Student: The target is Ubiquitin-like protein 3: MSSNVPADMINLRLILVSGKTKEFLFSPNDSASDIAKHVYDNWPMDWEEEQVSSPNILRLIYQGRFLHGNVTLGALKLPFGKTTVMHLVARETLPEPNSQGQRNREKTGESNCCVIL

The starting antibody Fv, numbered sequentially along its heavy (H:) and light (L:) chains, is: VH: DVQLQESGPSLVKPSQTLSLTCSVTGDISDILVWSWIRKFPGNRLEYMGYVLIDGETKYNPSLKSRISITRDTSKNQYYLDLNSVTTEDTATYYCANTIYDYWGQGTLVTVSA VL: DIVLTQSPATLSVTPGNSVSLSCRASQSISSSAHWYQQKSHESPRLLIKYASELESGIPSRFSGSGSGTDFTLSINSVETEDFGMYFCQQNRGRPWTFGGGTKLEIK

Modelled complex:
Amino acid sequence: MSSNVPADMINLRLILVSGKTKEFLFSPNDSASDIAKHVYDNWPMDWEEEQVSSPNILRLIYQGRFLHGNVTLGALKLPFGKTTVMHLVARETLPEPNSQGQRNREKTGESNCCVIL
Amino acid sequence: DVQLQESGPSLVKPSQTLSLTCSVTGDISDILVWSWIRKFPGNRLEYMGYVLIDGETKYNPSLKSRISITRDTSKNQYYLDLNSVTTEDTATYYCANTIYDYWGQGTLVTVSA
Amino acid sequence: DIVLTQSPATLSVTPGNSVSLSCRASQSISSSAHWYQQKSHESPRLLIKYASELESGIPSRFSGSGSGTDFTLSINSVETEDFGMYFCQQNRGRPWTFGGGTKLEIK
Repeated sequence: MSSNVPADMINLRLILVSGKTKEFLFSPNDSASDIAKHVYDNWPMDWEEEQVSSPNILRLIYQGRFLHGNVTLGALKLPFGKTTVMHLVARETLPEPNSQGQRNREKTGESNCCVIL
Repeated sequence: DVQLQESGPSLVKPSQTLSLTCSVTGDISDILVWSWIRKFPGNRLEYMGYVLIDGETKYNPSLKSRISITRDTSKNQYYLDLNSVTTEDTATYYCANTIYDYWGQGTLVTVSA
Repeated sequence: DIVLTQSPATLSVTPGNSVSLSCRASQSISSSAHWYQQKSHESPRLLIKYASELESGIPSRFSGSGSGTDFTLSINSVETEDFGMYFCQQNRGRPWTFGGGTKLEIK
């Protein structure tokens, strides 16, 4: 996609549930937690309706799976100089990596209003 | 290519539950959100709600506790259940992903005695 | 709910002429306005996202503008295939809502 992505960096296109997107550059040493913190601290202005109260509730999803906070982009072997798509969601409770996260959880259609993106 | 197809009854009686299935084919590895949208007579569109890949749902408050959207990952199917229907629920129902502009063909459901 | 008011409700145009369709939001939605076309017996099709970004595969005679509360879809030199319904949609605030639509018909 982007020919201007530095060859030693990973370009992430983050997509919200609303469909809003923004691209960020990271190094392979950045973990999912580092990315969540960075995005929280540099929250895009057009995302103000999705603003969260803490970086700790932000979660990344890659290829249909939640990333554990300690996973680095290098561990995922993402291509340098290219754009990788991930989703960014807010979660009060995160399914554990070894849980049955691919199975749907029984939940009502309404979430806590104070953390909804 | 991703393709969506709605299926279910075209006629439902008042007070019953309207149940629809969305069947999905193609590469859905990057698809997070699966939505139901309906179009009433008179061309008014309503975003009914969605289910995420992990089963989390968000519903239009106008539908309150009448709506349930669920997923069967083993079948690549998503379901709409709308309880206690009235004639005002007569509409064409679409399954969709509006992020990537994927839409089913739509299915007309008429609610009448 | 954020209400999107589209005007006019019906717009009659001779092919070859240009038109503008209006969408007004009840509160600021920044640039989070999107335009859909729906022809008879078809599903909606995205034309413009984020007020002004032309969707891939959509003819360049379509364009969008606006921010805040006032948004415009413009069609230069309307073609016969353009007749149908046009909806604006917002995803700034939940529930996400559509406008009431503008019917574009032959004059």

Tutor: Every structure here is a model, and every judgment of binding is a prediction drawn from it, not a measurement.

Student: Can the H:Y50F/H:D54Q mutant out-bind the starting design?

Tutor: No, it is predicted to fall far short. Originally, H:Y50 rests against target V17, while H:D54 touches target F66 and forms a salt bridge with target R91. The mutant cannot be placed reliably, so its contacts are unknown. Losing the negative charge is a plausible cause, but the missing tyrosine hydroxyl could also matter. The starting design remains the parent sequence.

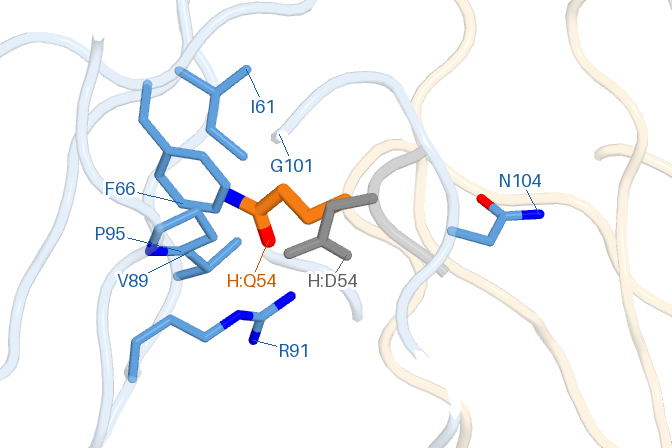
H:D54Q is overlaid on the earlier pose near target F66 and R91, with the old side chain gray, the new one orange and target residues blue. Throughout, dashed lines are the polar contacts of just the one model drawn; the discussion ignores those that don't recur across predictions.

Student: Does H:V33L/L:N91Y disrupt association with the target?

Tutor: No, the prediction is that it promotes association. H:L33 keeps the valine's contact with target V17. In CDR-L3, L:Y91 trades a hydrogen bond to the backbone of target S18 for packing against S18 and K20. The binder shifts, and H:L32 meets target V17 as H:L52 withdraws. The larger side chains may fill the interface better, though neither earns separate credit. Both enter the parent sequence.

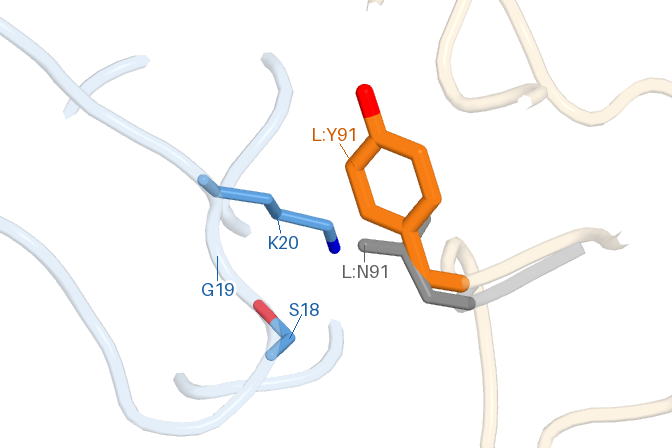
L:N91Y is shown beside target S18, G19 and K20.

Student: Would you rate H:S29R as positive, negative or null for affinity?

Tutor: Positive, by prediction, so it is carried forward. This CDR-H1 position makes a backbone-to-backbone hydrogen bond with target G64 both before and after. That unchanged bond doesn't explain the gain.

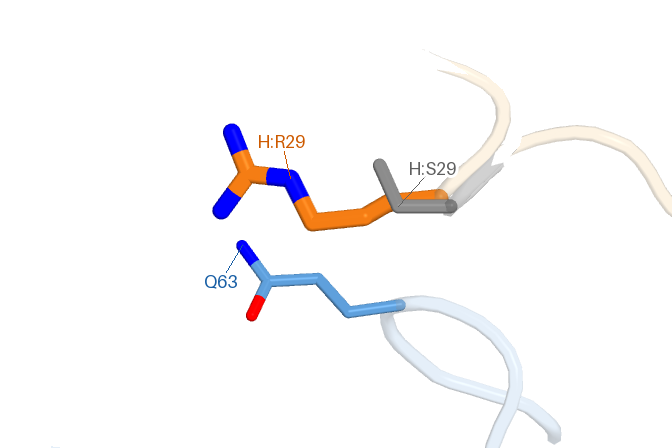
H:S29R is shown with target Q63.

Student: Suppose I claim that H:L33I binds better than the parent sequence. Do you agree?

Tutor: I disagree; it is predicted to bind worse. Leucine sits against target V17, whereas isoleucine only grazes it. The binder moves, and H:L32 loses V17 too. Branching next to the backbone may give isoleucine the wrong shape to reach this hydrophobic spot. Leucine stays.

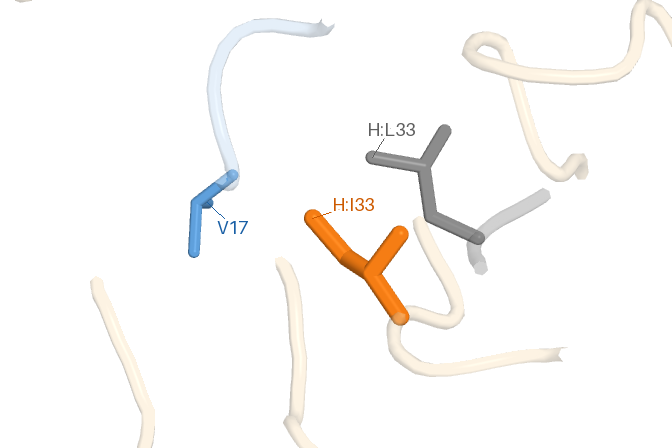
H:L33I is shown with target V17.

Student: What affinity change is expected for L:S32F?

Tutor: A large predicted increase. The serine in CDR-L1 hardly reaches target K20, but phenylalanine lies against both K20 and D46. Its ring probably covers the hydrocarbon portions of these charged residues, which serine is too small to do. H:E56 stops packing against target R91, evidently a tolerable loss. L:F32 joins the parent sequence.

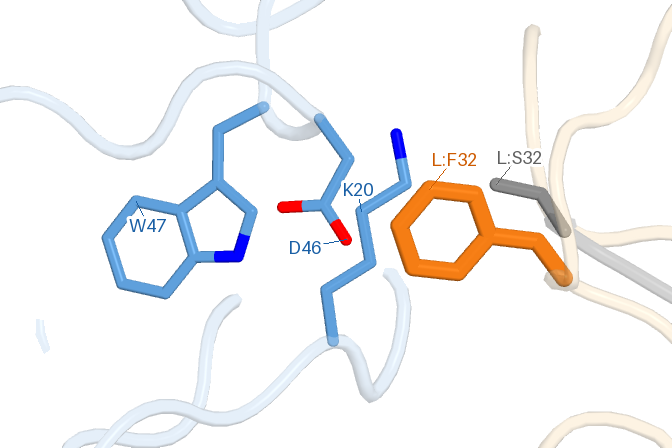
L:S32F is shown among target K20, D46 and W47.

Student: What's the binding verdict on L:W96F?

Tutor: Indifferent, with no real change predicted. Tryptophan contacts target V17 and S18, while the smaller ring keeps only S18 in a shifted pose. This position's contact with V17 therefore seems dispensable. The parent sequence keeps tryptophan.

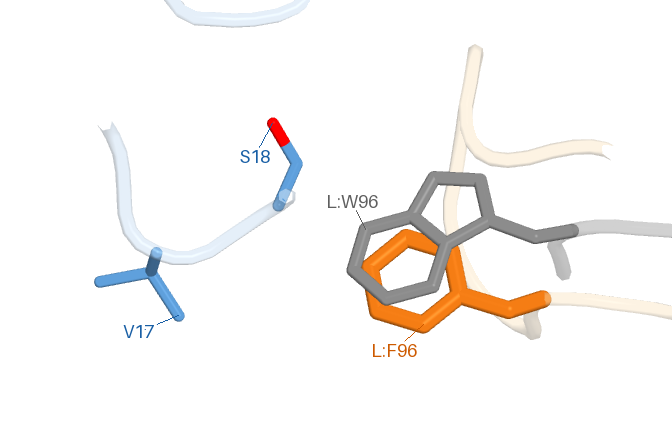
L:W96F is shown beside target V17 and S18.

Student: Can H:L52N/H:I53F out-bind the parent sequence?

Tutor: No, its predicted binding falls short. In CDR-H2, H:L52 brushes target V17 and V89, but asparagine finds no lasting partner. H:I53 fits against target I61, G64 and F66, and phenylalanine loses G64. Nearby, H:L32 leaves target V89 and H:D54 leaves target F66. L:S30 gains a hydrogen bond to target D46, but L:R92 loses its salt bridge to target E49. The bulky ring may unsettle the loop, though either mutation could be responsible. Neither is kept.

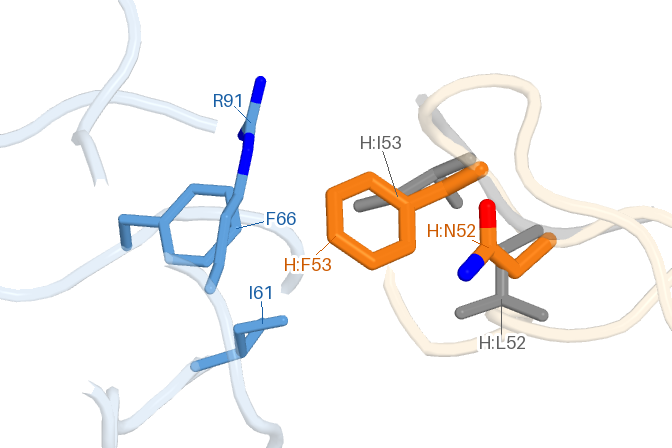
H:L52N/H:I53F is shown near target I61, F66 and R91, with the old binder overlaid on the new pose.

Student: Does H:L33Y/H:I53V disrupt association?

Tutor: Yes, modeled association weakens. H:Y33 still meets target V17, but the shorter H:V53 has no stable contact where isoleucine reaches target I61, G64 and F66. The binder repositions, bringing H:L32 against I61. Lost hydrophobic packing is a reasonable explanation, although the tyrosine's bulk may contribute. The parent sequence is unchanged.

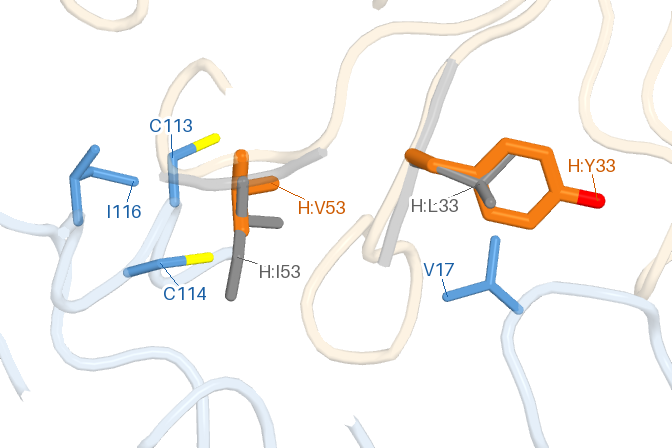
H:L33Y/H:I53V is shown with target V17, C113, C114 and I116, with the old binder overlaid on the new pose.

Student: Is H:E56P/L:S30V positive, negative or null for affinity?

Tutor: Most likely null, according to the prediction. Proline removes the salt bridge from H:E56 to target R91, while L:V30, like the serine, only skims target D46. As the pose adjusts, H:I53 also loses target I61 and F66. The contacts don't explain why these losses cost so little. Neither mutation is adopted.

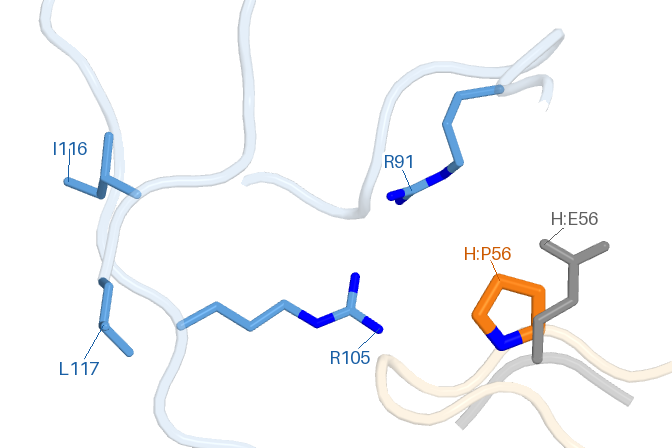
H:E56P is shown with target R91, R105, I116 and L117.

Student: Agree or disagree: H:I53H/L:F32Y binds better than the parent sequence?

Tutor: Disagree; its predicted binding is far worse. H:H53 retains target I61 and F66 but loses G64. L:Y32 preserves the packing against target K20 and D46 and adds a hydrogen bond to D46. Meanwhile, H:L32 and H:L33 both come away from target V17. A polar histidine may suit the hydrophobic patch poorly, but this pair alone cannot establish that. Both are dropped.

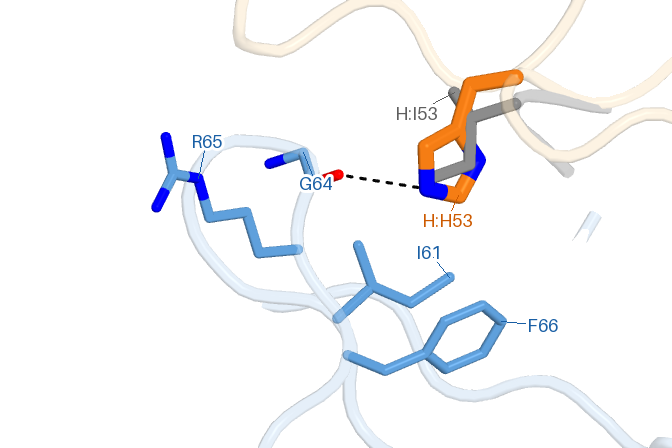
H:I53H is shown among target I61, G64, R65 and F66.

Student: What affinity change is expected from L:F32Y alone?

Tutor: None to speak of is predicted. The ring again lies against target K20 and D46, with its hydroxyl bonded to D46. H:D54 and H:E56 also gain packing against target P95 and R91, respectively. The new hydrogen bond may merely repay the cost of displacing water. Since tyrosine is tolerated, H:I53H is the likely cause of the previous mutant's decline. Phenylalanine stays.

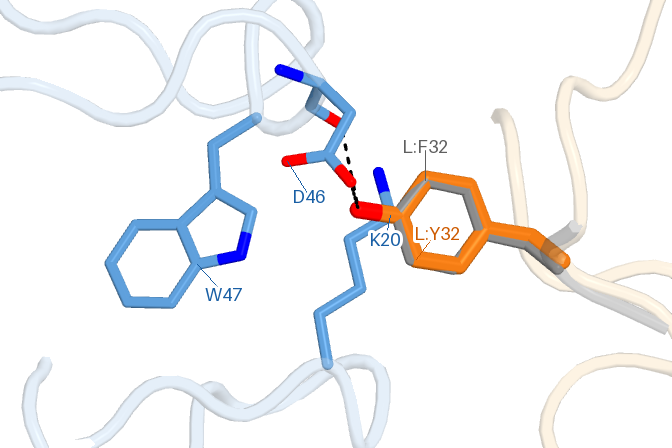
L:F32Y is shown near target K20, D46 and W47, with the old binder overlaid on the new pose.

Student: What's the verdict on H:D30E/H:I53L/L:Y50R?

Tutor: Unfavorable, with weaker binding predicted. H:E30 keeps the backbone hydrogen bond to target H87, and H:L53 still contacts target I61, G64 and F66. In CDR-L2, however, the hydrogen bond from L:Y50 to target D46 gives way to an arginine that only brushes T21 and D46. The pose also moves, and no single mutation can be blamed. None is carried forward.

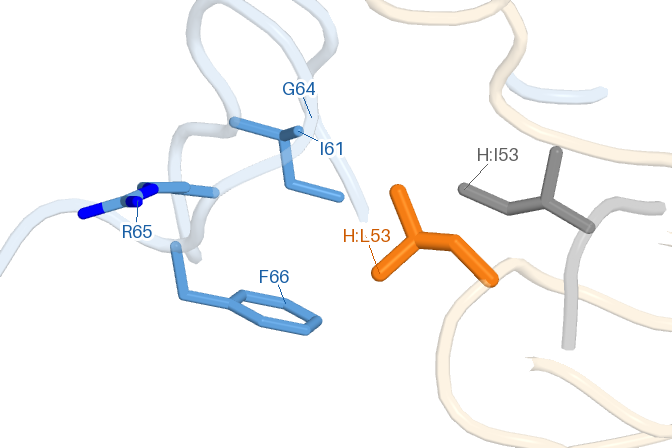
H:I53L is shown among target I61, G64, R65 and F66.

Student: Can L:Y50N out-bind the parent sequence?

Tutor: No, they are predicted to tie. Asparagine loses the hydrogen bond to target D46 and makes no consistent contact of its own. Elsewhere, H:E56 settles against target R91 and L:R92 against target E48, while H:Y100 loses packing with target H87. The D46 bond appears optional, so its loss alone probably doesn't explain the preceding result. Tyrosine stays.

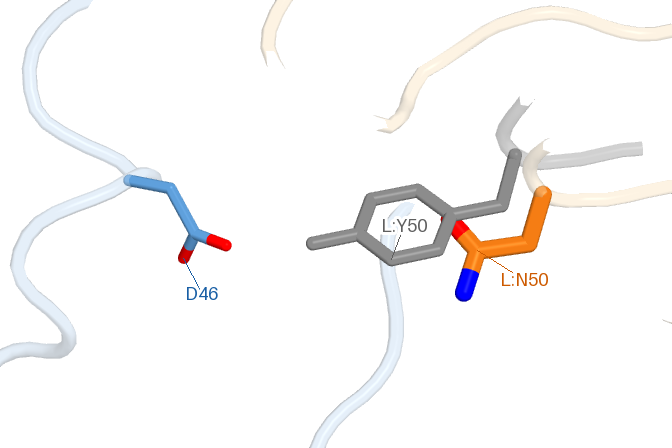
L:Y50N is shown with target D46.

Student: Does H:D30N/H:K58Y/L:G93R disrupt association?

Tutor: No, predicted association improves. H:N30 preserves the backbone hydrogen bond to target H87, and H:Y58, like the lysine, has no persistent target contact. L:R93 leans against target E49, which glycine scarcely reaches. H:E56 gains packing with target R91, while H:I53 loses target F66. Arginine plausibly suits the acidic loop around E49, but its effect isn't isolated. All three enter the parent sequence.

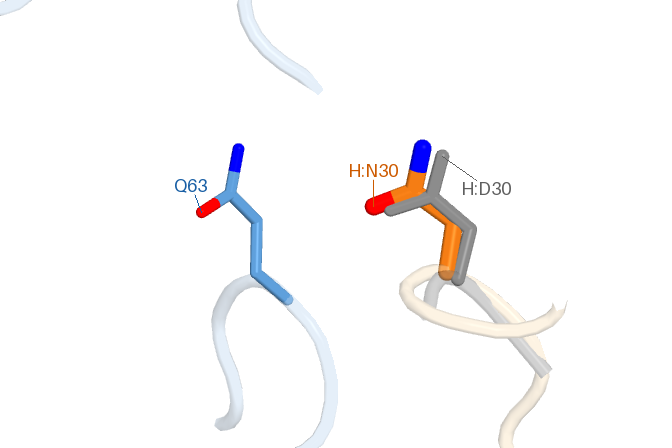
H:D30N is shown near target Q63.

Student: How would you rate H:D54S for affinity: positive, negative or null?

Tutor: Strongly negative, by prediction. Aspartate rests against target F66 and forms a salt bridge with target R91, whereas serine only just reaches R91. The binder shifts, H:E56 loses its packing against R91, and L:R92 approaches the similarly charged target K20. New contacts from H:L52 to target V17 and L:S30 to target D46 don't compensate. This suggests that aspartate's charge and reach matter, consistent with the earlier mutant containing H:D54Q. Aspartate stays.

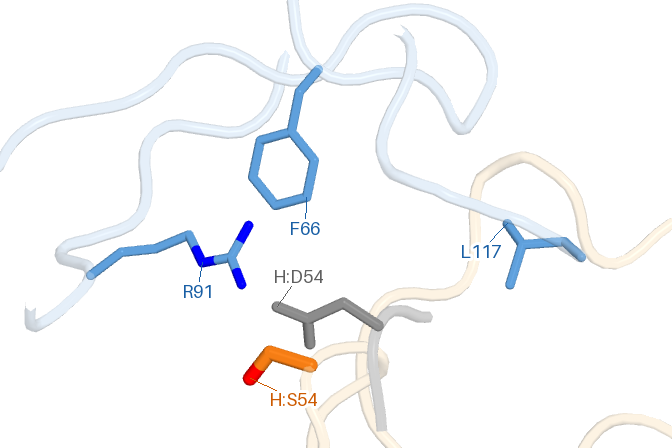
H:D54S is shown with target F66, R91 and L117.

Student: Which design is best overall?

Tutor: The one carrying H:S29R/H:D30N/H:V33L/H:K58Y/L:S32F/L:N91Y/L:G93R. It is predicted to bind far better than the start, and its interface is modeled with confidence. Its sequence is: VH: DVQLQESGPSLVKPSQTLSLTCSVTGDIRNILLWSWIRKFPGNRLEYMGYVLIDGETYYNPSLKSRISITRDTSKNQYYLDLNSVTTEDTATYYCANTIYDYWGQGTLVTVSA VL: DIVLTQSPATLSVTPGNSVSLSCRASQSISSFAHWYQQKSHESPRLLIKYASELESGIPSRFSGSGSGTDFTLSINSVETEDFGMYFCQQYRRRPWTFGGGTKLEIK

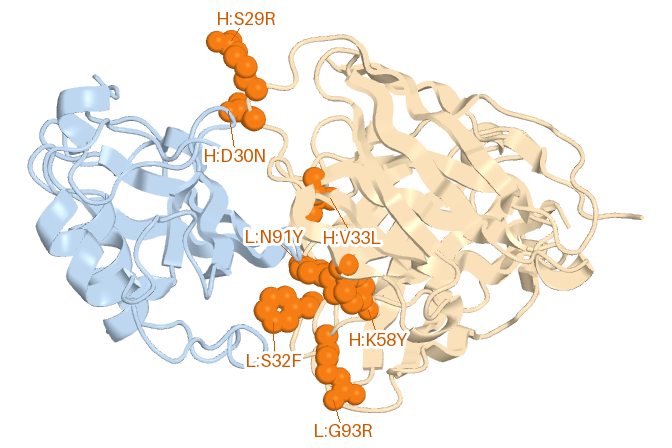
The final complex shows the target in pale blue and the binder in pale orange, with side chains that differ from the start as orange spheres.

Student: What does this target want from a binder?

Tutor: The predictions most clearly favor an aromatic ring at L:32, against target K20 and D46, and aspartate at H:54, paired with target R91. Around target V17 they favor hydrophobic packing, with leucine preferred to isoleucine at H:33. Isoleucine looks best at H:53, beside target I61 and G64, although every alternative comes with other mutations. Arginine is favored at H:29, perhaps because it lies against target Q63 in the final model.

The favored design also sets L:Y91 against target G19 and K20, gives L:R92 salt bridges to target E48 and E49, and places L:R93 against E49, though their separate contributions are unknown.

The predictions argue against removing the charge at H:54, putting histidine at H:53, or pulling H:L32 and H:L33 away from target V17. They tolerate phenylalanine at L:96 and asparagine at L:50, and they offer little reward for an extra hydrogen bond to target D46.